Minibinder variants against a DUF1707 domain-containing protein

The target is a DUF1707 domain-containing protein from Micromonosporaceae.

Target sequence: MNQPISDHDREQIAEQLQRACGDGRLTLEEFSIRVGAAYAAETGAELEKVTQDIAPAPIVGTSQPVERVVTVFSESKRRGRWRLRGALRTFTVFGTCELDLREALTDASVVEVTGSCWFGELKVIVPEGVEVELTGHTVFAARDLALAPVPRLPGTPAVHVKVGAWFANVSVRSRRSTTELLP

Starting binder sequence: SPEIEARIAELYNLIQALAAEIKREGKEFKRENASPRSPEGQRLIRKILKIFRTFDELVKVSALQ

Structure prediction before any mutation:
């Protein structure tokens, strides 16, 4: 194919990548990187390379989708290859909840985290380059958004965190999953 | 008003202290699988009621600003 790449061509590849993420063949972070490469591609050959080396079947770690995380007098962590359908309710009271979305598995174009946090803390970690909105009613509470200053990656999922906070902290930050290799 | 600001700070600090106690005692309550009807459970419940009342007062006093 020697023809120029169209927006339609890029959208078709993005949909294929999104399905792979939903099927557990790519993590959210891997999907975000590949879809960014698809939108940067200038030739059909470059675009076709974006889908190379995707596993033909889900890798170990897939499970039933998580729809709710309730944390009371404790700590809850969701990290690694965990599945969600794009909507997650969270309720934290006198505790700490951490949601690491970088290796999460989802076919949703918008990942919504809703709920409330009372006398506690909610931490959300997203891949770099993912668009984030952090909202919610706050009463004697803090919201903190710390995203790496990198270009927006078109085609990636958006992450919306809509969590009410009462005497609590809610934070969203972006990080690459290479933190385990740092000295 | 300095008096209102001092009351706000006082209530804020009290809530911080109560929250720390509730978190610690709540973890112990959960680990021991204690009954809410036990003496330990009743004390924890009273502290939870107190922190919510204190938080309500903080909101009301803050509205005077």
């Amino acid at each position: 194919m020697n023809q120029p790449i169209s927006d339609h061509d890029r959208e078709q590849i993005a949909e294929q990548l999104q399905r792979a993420c939903g099927d557990g063949r790519l993590t959210l972070e891997e999907f975000s990187i590949r879809v960014g490469a698809a939108y940067a591609a200038e030739t059909g050959a470059e675009l076709e390379k974006v889908t190379q080396d995707i596993a033909p079947a889900p890798i170990v770690g897939t499970s039933q989708p998580v729809e709710r995380v309730v944390t009371v007098f404790s700590e809850s962590k969701r990290r690694g290859r965990w599945r969600l359908r794009g909507a997650l309710r969270t309720f934290t009271v006198f505790g700490t909840c951490e949601l690491d979305l970088r290796e999460a598995l989802t076919d949703a174009s918008v990942v919504e985290v809703t709920g409330s946090c009372w006398f506690g803390e909610l931490k959300v970690i997203v891949p770099e380059g993912v668009e984030v909105e952090l909202t919610g009613h706050t009463v004697f509470a803090a919201r903190d958004l710390a995203l790496a200053p990198v270009p927006r990656l078109p085609g990636t999922p958006a992450v919306h965190v809509k969590v009410g906070a009462w005497f609590a902290n809610v934070s969203v930050r972006s990080r690459r999953s290479t933190t385990e290799l740092l000295p | 008003s300095p008096e209102i600001e001092a009351r706000i700070a006082e209530l804020y600090n009290l809530i911080q202290a109560l929250a720390a106690e509730i978190k610690r005692e709540g973890k112990e309550f959960k680990r021991e699988n204690a009954s809410p009807r036990s003496p330990e459970g009743q004390r924890l419940i009273r502290k939870i009621l107190k922190i919510f009342r204190t938080f309500d007062e903080l909101v009301k006093v803050s509205a005077l600003q």

All structures here are computed models, so every effect on binding is a prediction rather than a measurement.

1. K23R with F52P gives a large predicted loss against the starting design, the first parent, and no reliable pose. In the parent, K23 of helix 1 rests on target F94, while F52 of helix 2 meets target W118 and F119. Proline removes an aromatic ring and disrupts helical hydrogen bonding, making it the likelier culprit.

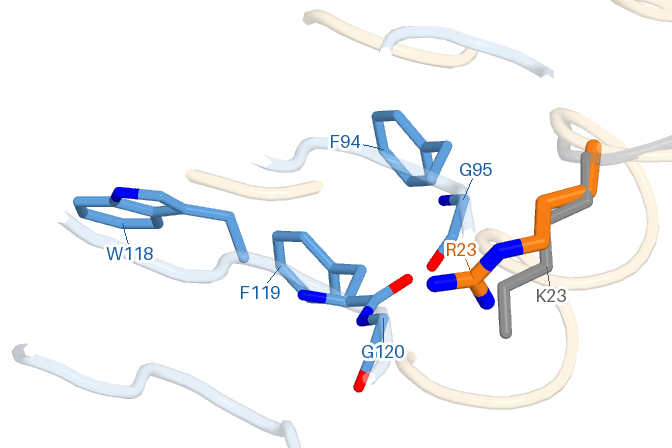
K23R overlaid on the parent's pose near target F94, W118 and F119, with the old side chain gray, the new one orange and target residues blue. Throughout, dashed lines are the polar contacts of just the one model drawn; the text counts only contacts that most of the models share.

2. Pairing I51P with L58K also brings a large predicted loss. Both sites lie in helix 2, where I51 contacts target F94 and F119, and L58 contacts target F140. The variant cannot be placed with confidence; a distorted helix or a charge beside an aromatic ring could be responsible.

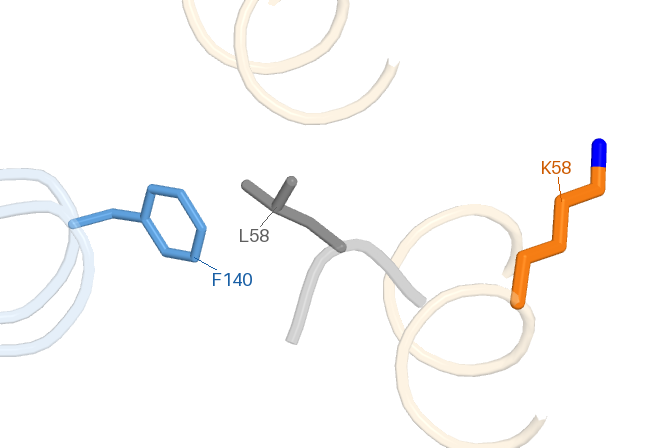
L58K overlaid on the parent's pose, with target F140.

3. For Q16I and I22M together, the predicted loss is large. These helix 1 positions lie against target F167 and F94, respectively, in the parent. Both replacements are hydrophobic, yet no dependable pose emerges, and the old contacts do not explain why.

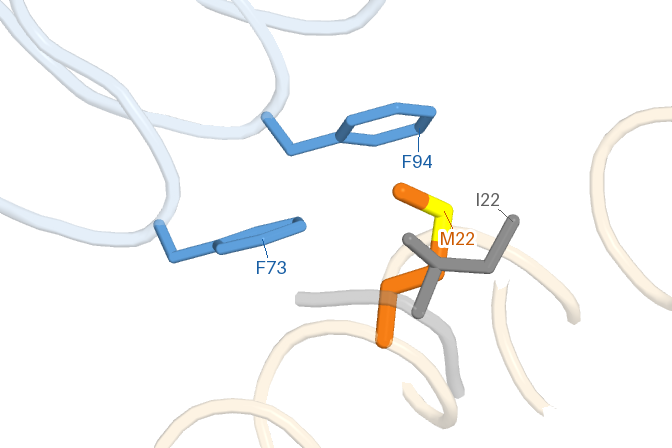
I22M overlaid on the parent's pose, with target F73 and F94.

4. I15K alone causes a large predicted loss. The parent's I15, in helix 1, touches the target's loop residues F119 and F167. The variant's placement is uncertain, but these particular surroundings may leave lysine's charged tip poorly accommodated.

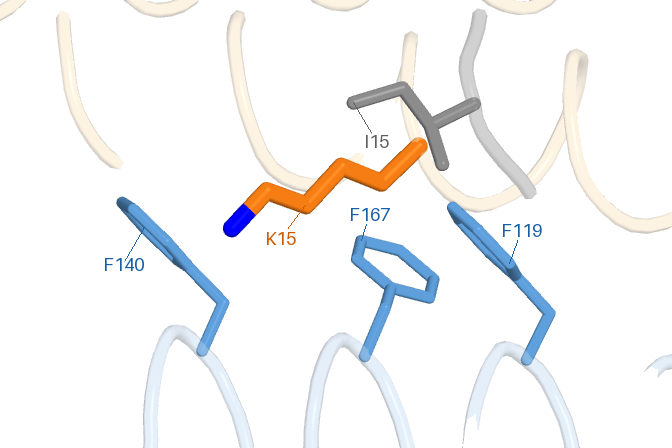
I15K overlaid on the parent's pose, with target F119, F140 and F167.

5. The combination of K23A and L58Q yields a large predicted loss, with no trustworthy pose. Alanine shortens the side chain that reached target F94, and glutamine puts a polar amide where leucine met target F140. Either could weaken the nonpolar packing.

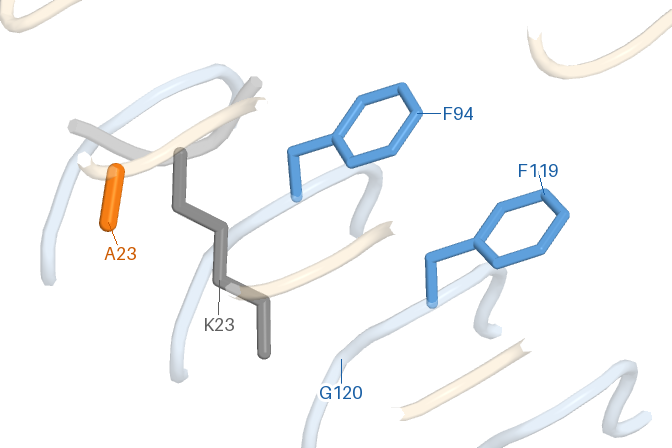
K23A overlaid on the parent's pose, with target F94, F119 and G120.

6. F55L produces a predicted loss. From helix 2, F55 spans target F119, V139, F140, W166 and F167, whereas leucine reaches only W118 and F167. Binder L58 picks up target F167, but binder S62 leaves target F140. In this pose, leucine seems to fit the aromatic cluster less well.

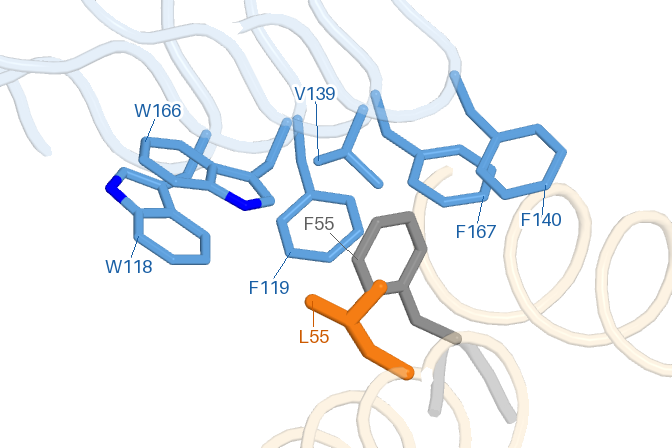
F55L among target W118, F119, V139, F140, W166 and F167.

7. A large predicted loss follows L44N. The parent's helix 2 leucine lies against target F73, and the asparagine variant has no reliable pose. Asparagine is polar and a weaker helix former, which suggests that this site favors a helix-friendly hydrocarbon side chain.

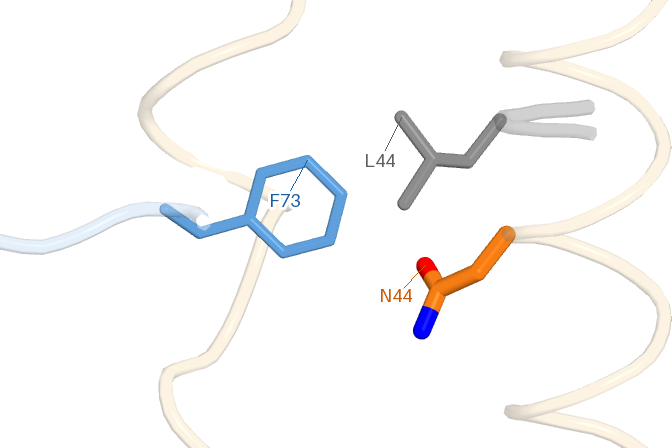
L44N overlaid on the parent's pose, with target F73.

8. L58F registers a predicted loss. The new ring keeps leucine's contact with target F140, but binder Y12 loses its own contact there, and binder K30 gives up a hydrogen bond to target S74. The added bulk may nudge the binder out of place.

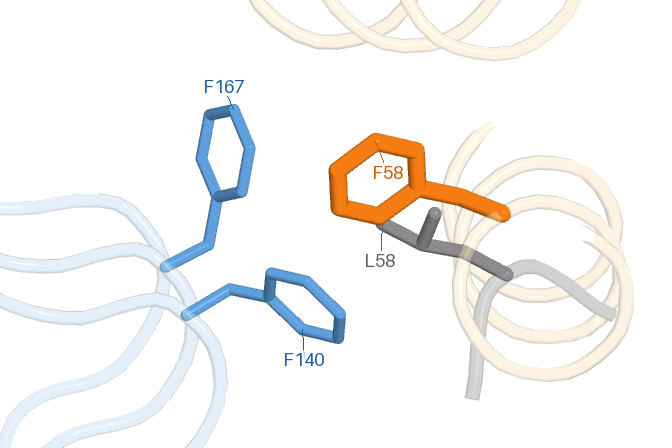
L58F beside target F140 and F167.

9. With A19V and L58E, the predicted loss is large and the binding geometry unresolved. A19, in helix 1, only grazes target F94 in the parent. Valine is less suited to a helix, and glutamate replaces leucine with a charge beside target F140; their effects cannot be separated.

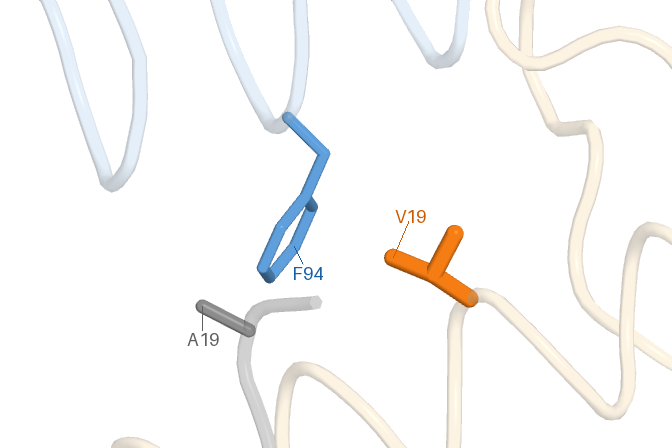
A19V overlaid on the parent's pose, with target F94.

10. K23R alone delivers a predicted gain and becomes the parent. Arginine retains lysine's packing against target F94 and adds a hydrogen bond to the backbone of target F119, probably thanks to its longer reach. This also points to proline as the trouble in variant 1.

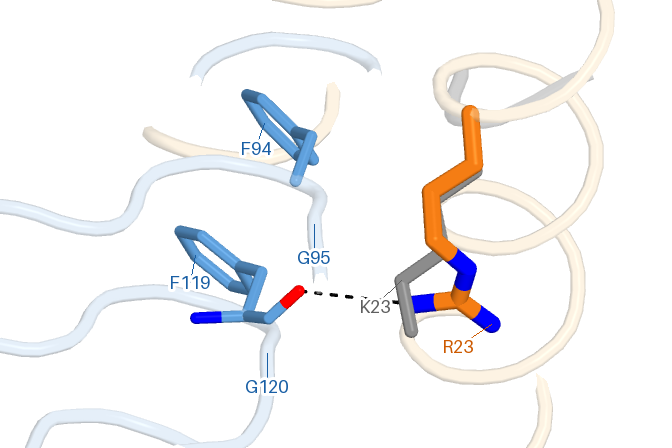
K23R with target F94, G95, F119 and G120.

11. L58W leads to a large predicted loss. Where leucine sat against target F140, tryptophan leaves the model without a convincing pose. Together with L58F, this suggests that the site has little room for an aromatic side chain.

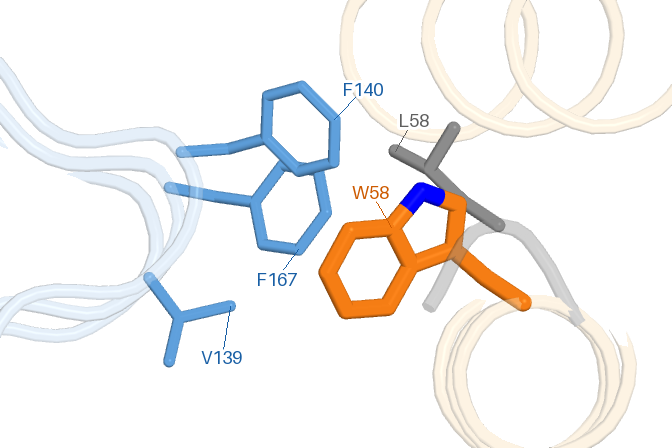
L58W with target V139, F140 and F167.

12. Reverting with R23K while adding F52L results in a predicted loss. Lysine keeps target F94 but forfeits the hydrogen bond to the target F119 backbone. L52 still touches F119 but no longer reaches target W118. The reversion undoes an earlier predicted gain, so leucine's own cost is unclear.

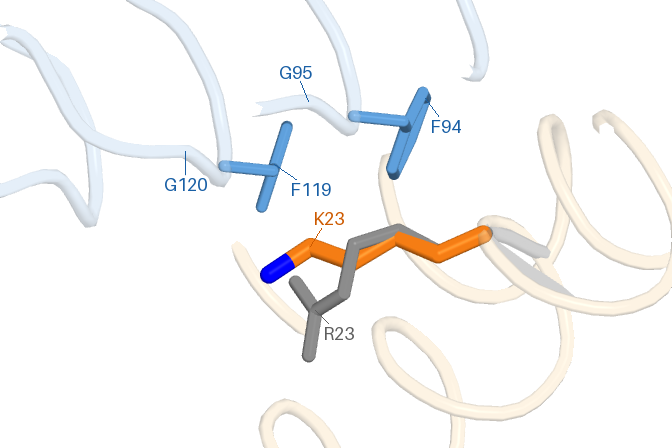
R23K with target F94, G95, F119 and G120.

13. A19Q with R23M earns a predicted gain, and both mutations pass into the new parent. Unlike the small alanine, Q19 packs against target F119 and F167 and hydrogen bonds to the F119 backbone. M23 lacks arginine's bond to that backbone but covers target F94 and G95. Binder F52 also gains target F94, while binder K30 slips off target F73. The pair appears to divide the polar and nonpolar roles, though neither mutation can be credited alone.

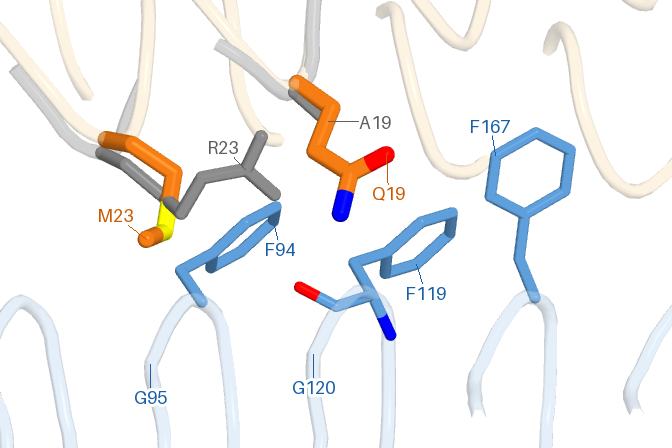
R23M and A19Q with target F94, G95, F119, G120 and F167.

14. Combining F52L and L58V incurs a large predicted loss. The parent's F52 bridges target F94, W118 and F119, and its L58 meets target F140. No secure pose remains, plausibly because two smaller side chains leave helix 2 less well seated.

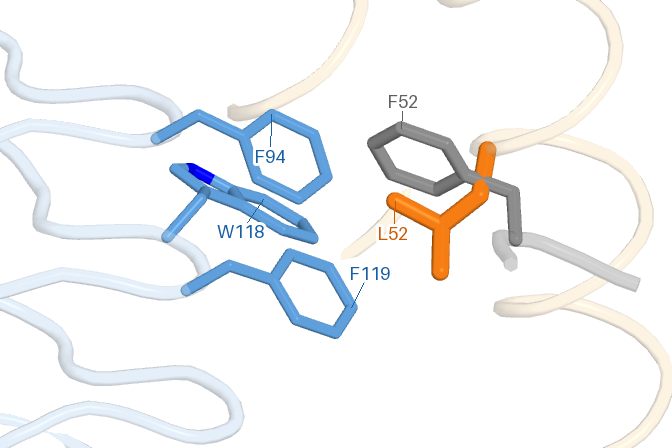
F52L with target F94, W118 and F119.

15. G26A plus F55L shows a large predicted loss. In helix 1, alanine firms up glycine's faint contact with target F73. L55 keeps target F119 and W166 and adds W118, but loses V139, F140 and F167. Binder M23 leaves target G95, binder L44 leaves target F73, and binder K30 loses its hydrogen bond to the target V72 backbone. One improved contact apparently cannot offset this wider loosening.

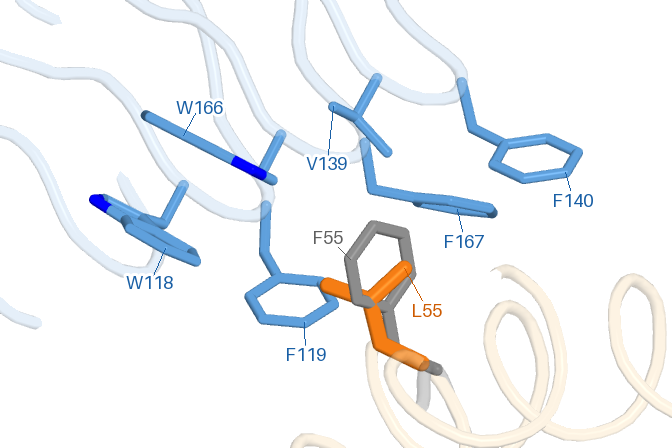
F55L with target W118, F119, V139, F140, W166 and F167.

16. The predicted loss for I15Q with I48V is large, and the pose is uncertain. In the parent, I15 touches target F119 and F167, while I48 of helix 2 touches target F73 and F94. Both mutations reduce the hydrocarbon offered to these rings, and either may contribute.

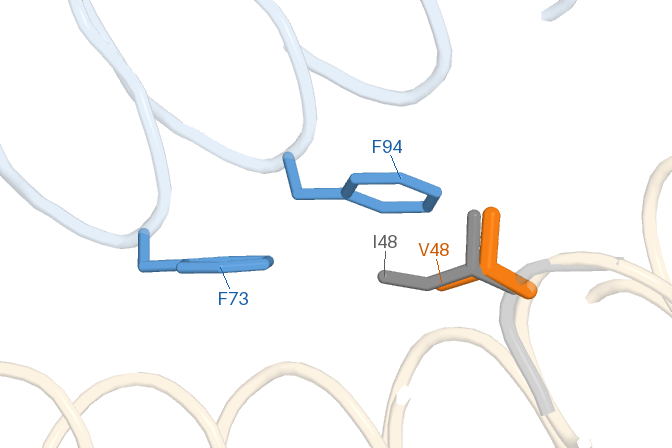
I48V overlaid on the parent's pose, with target F73 and F94.

17. I15K with F55A gives a predicted gain and is adopted as the parent. The pose shifts. K15 keeps isoleucine's contacts with target F119 and F167, and A55 retains just those two of phenylalanine's partners. Binder F29, K30 and P36 gain target L28, F73 and C21, respectively. Binder Y12 leaves target F140, and both Y12 and Q16 leave target F167. Removing the ring may make room for lysine and let the binder resettle, but positions 19 and 23 also differ from variant 4, so the cause is not isolated.

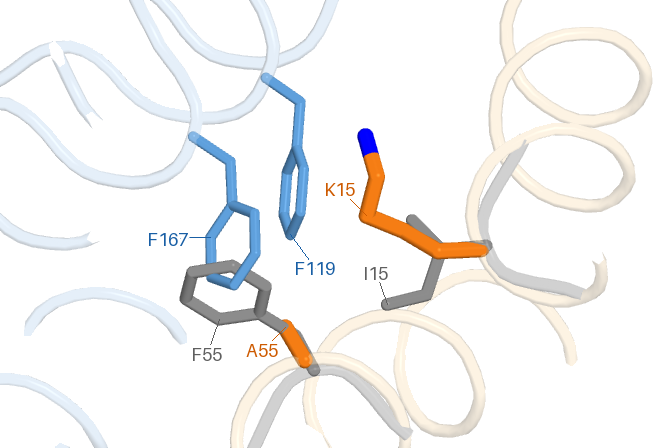
F55A and I15K with target F119 and F167, the old binder overlaid on the new pose.

18. I51E with V59I ends in a large predicted loss and a different pose. In helix 2, I51 had contacted target F94 and F119, and V59 target F140 and F167. Now E51 merely brushes target W118, and I59 target R89. The cost of burying a carboxylate between aromatic rings is a plausible cause, although V59I may share the blame.

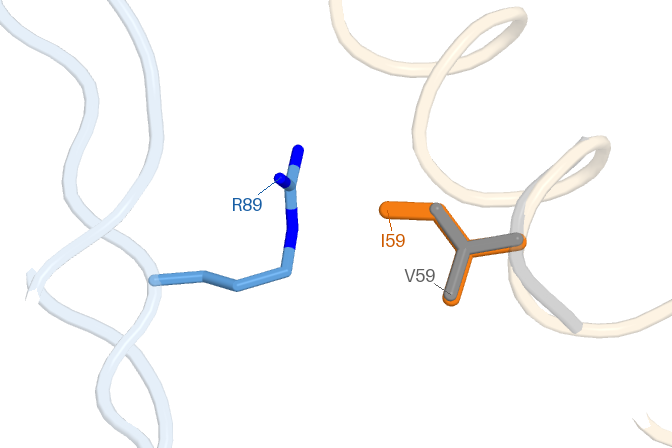
V59I with target R89, the old binder overlaid on the new pose.

The best design is variant 17, which carries I15K, A19Q, K23M and F55A. It shows a large predicted gain over the start and has a confidently modeled interface.

Final binder sequence: SPEIEARIAELYNLKQALQAEIMREGKEFKRENASPRSPEGQRLIRKILKIFRTADELVKVSALQ

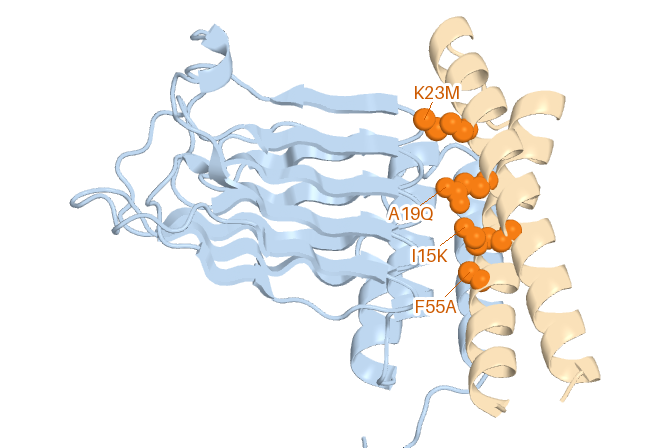
The whole final complex, with the target pale blue, the binder pale orange and the side chains that differ from the start as orange spheres.

The predictions favor a binder that covers the target's loop phenylalanines with well-fitted nonpolar side chains. Binder I22, M23, L44 and I48 surround target F73. Binder I51 and the aromatic F52 meet target F94 and F119, and binder L58 and V59 cover target F140 and F167. Position 19 suits a side chain such as glutamine that can hydrogen bond to the target F119 backbone. Lysine at 15 and alanine at 55 are favored as a pair, in the presence of Q19 and M23.

In the final model, binder I45, L49 and F52 also lie along the target's helices, around F31 and V35. Binder K30, R53 and K60 form salt bridges with target E29, E11 and D7, respectively, although no variant tests these pairs.

The predictions argue against aromatic bulk at 58, asparagine at 44 and leucine at 55. Less certainly, since these changes come only in pairs, they discourage proline within helix 2, charge at 51 or 58, and smaller side chains at 48 or 52.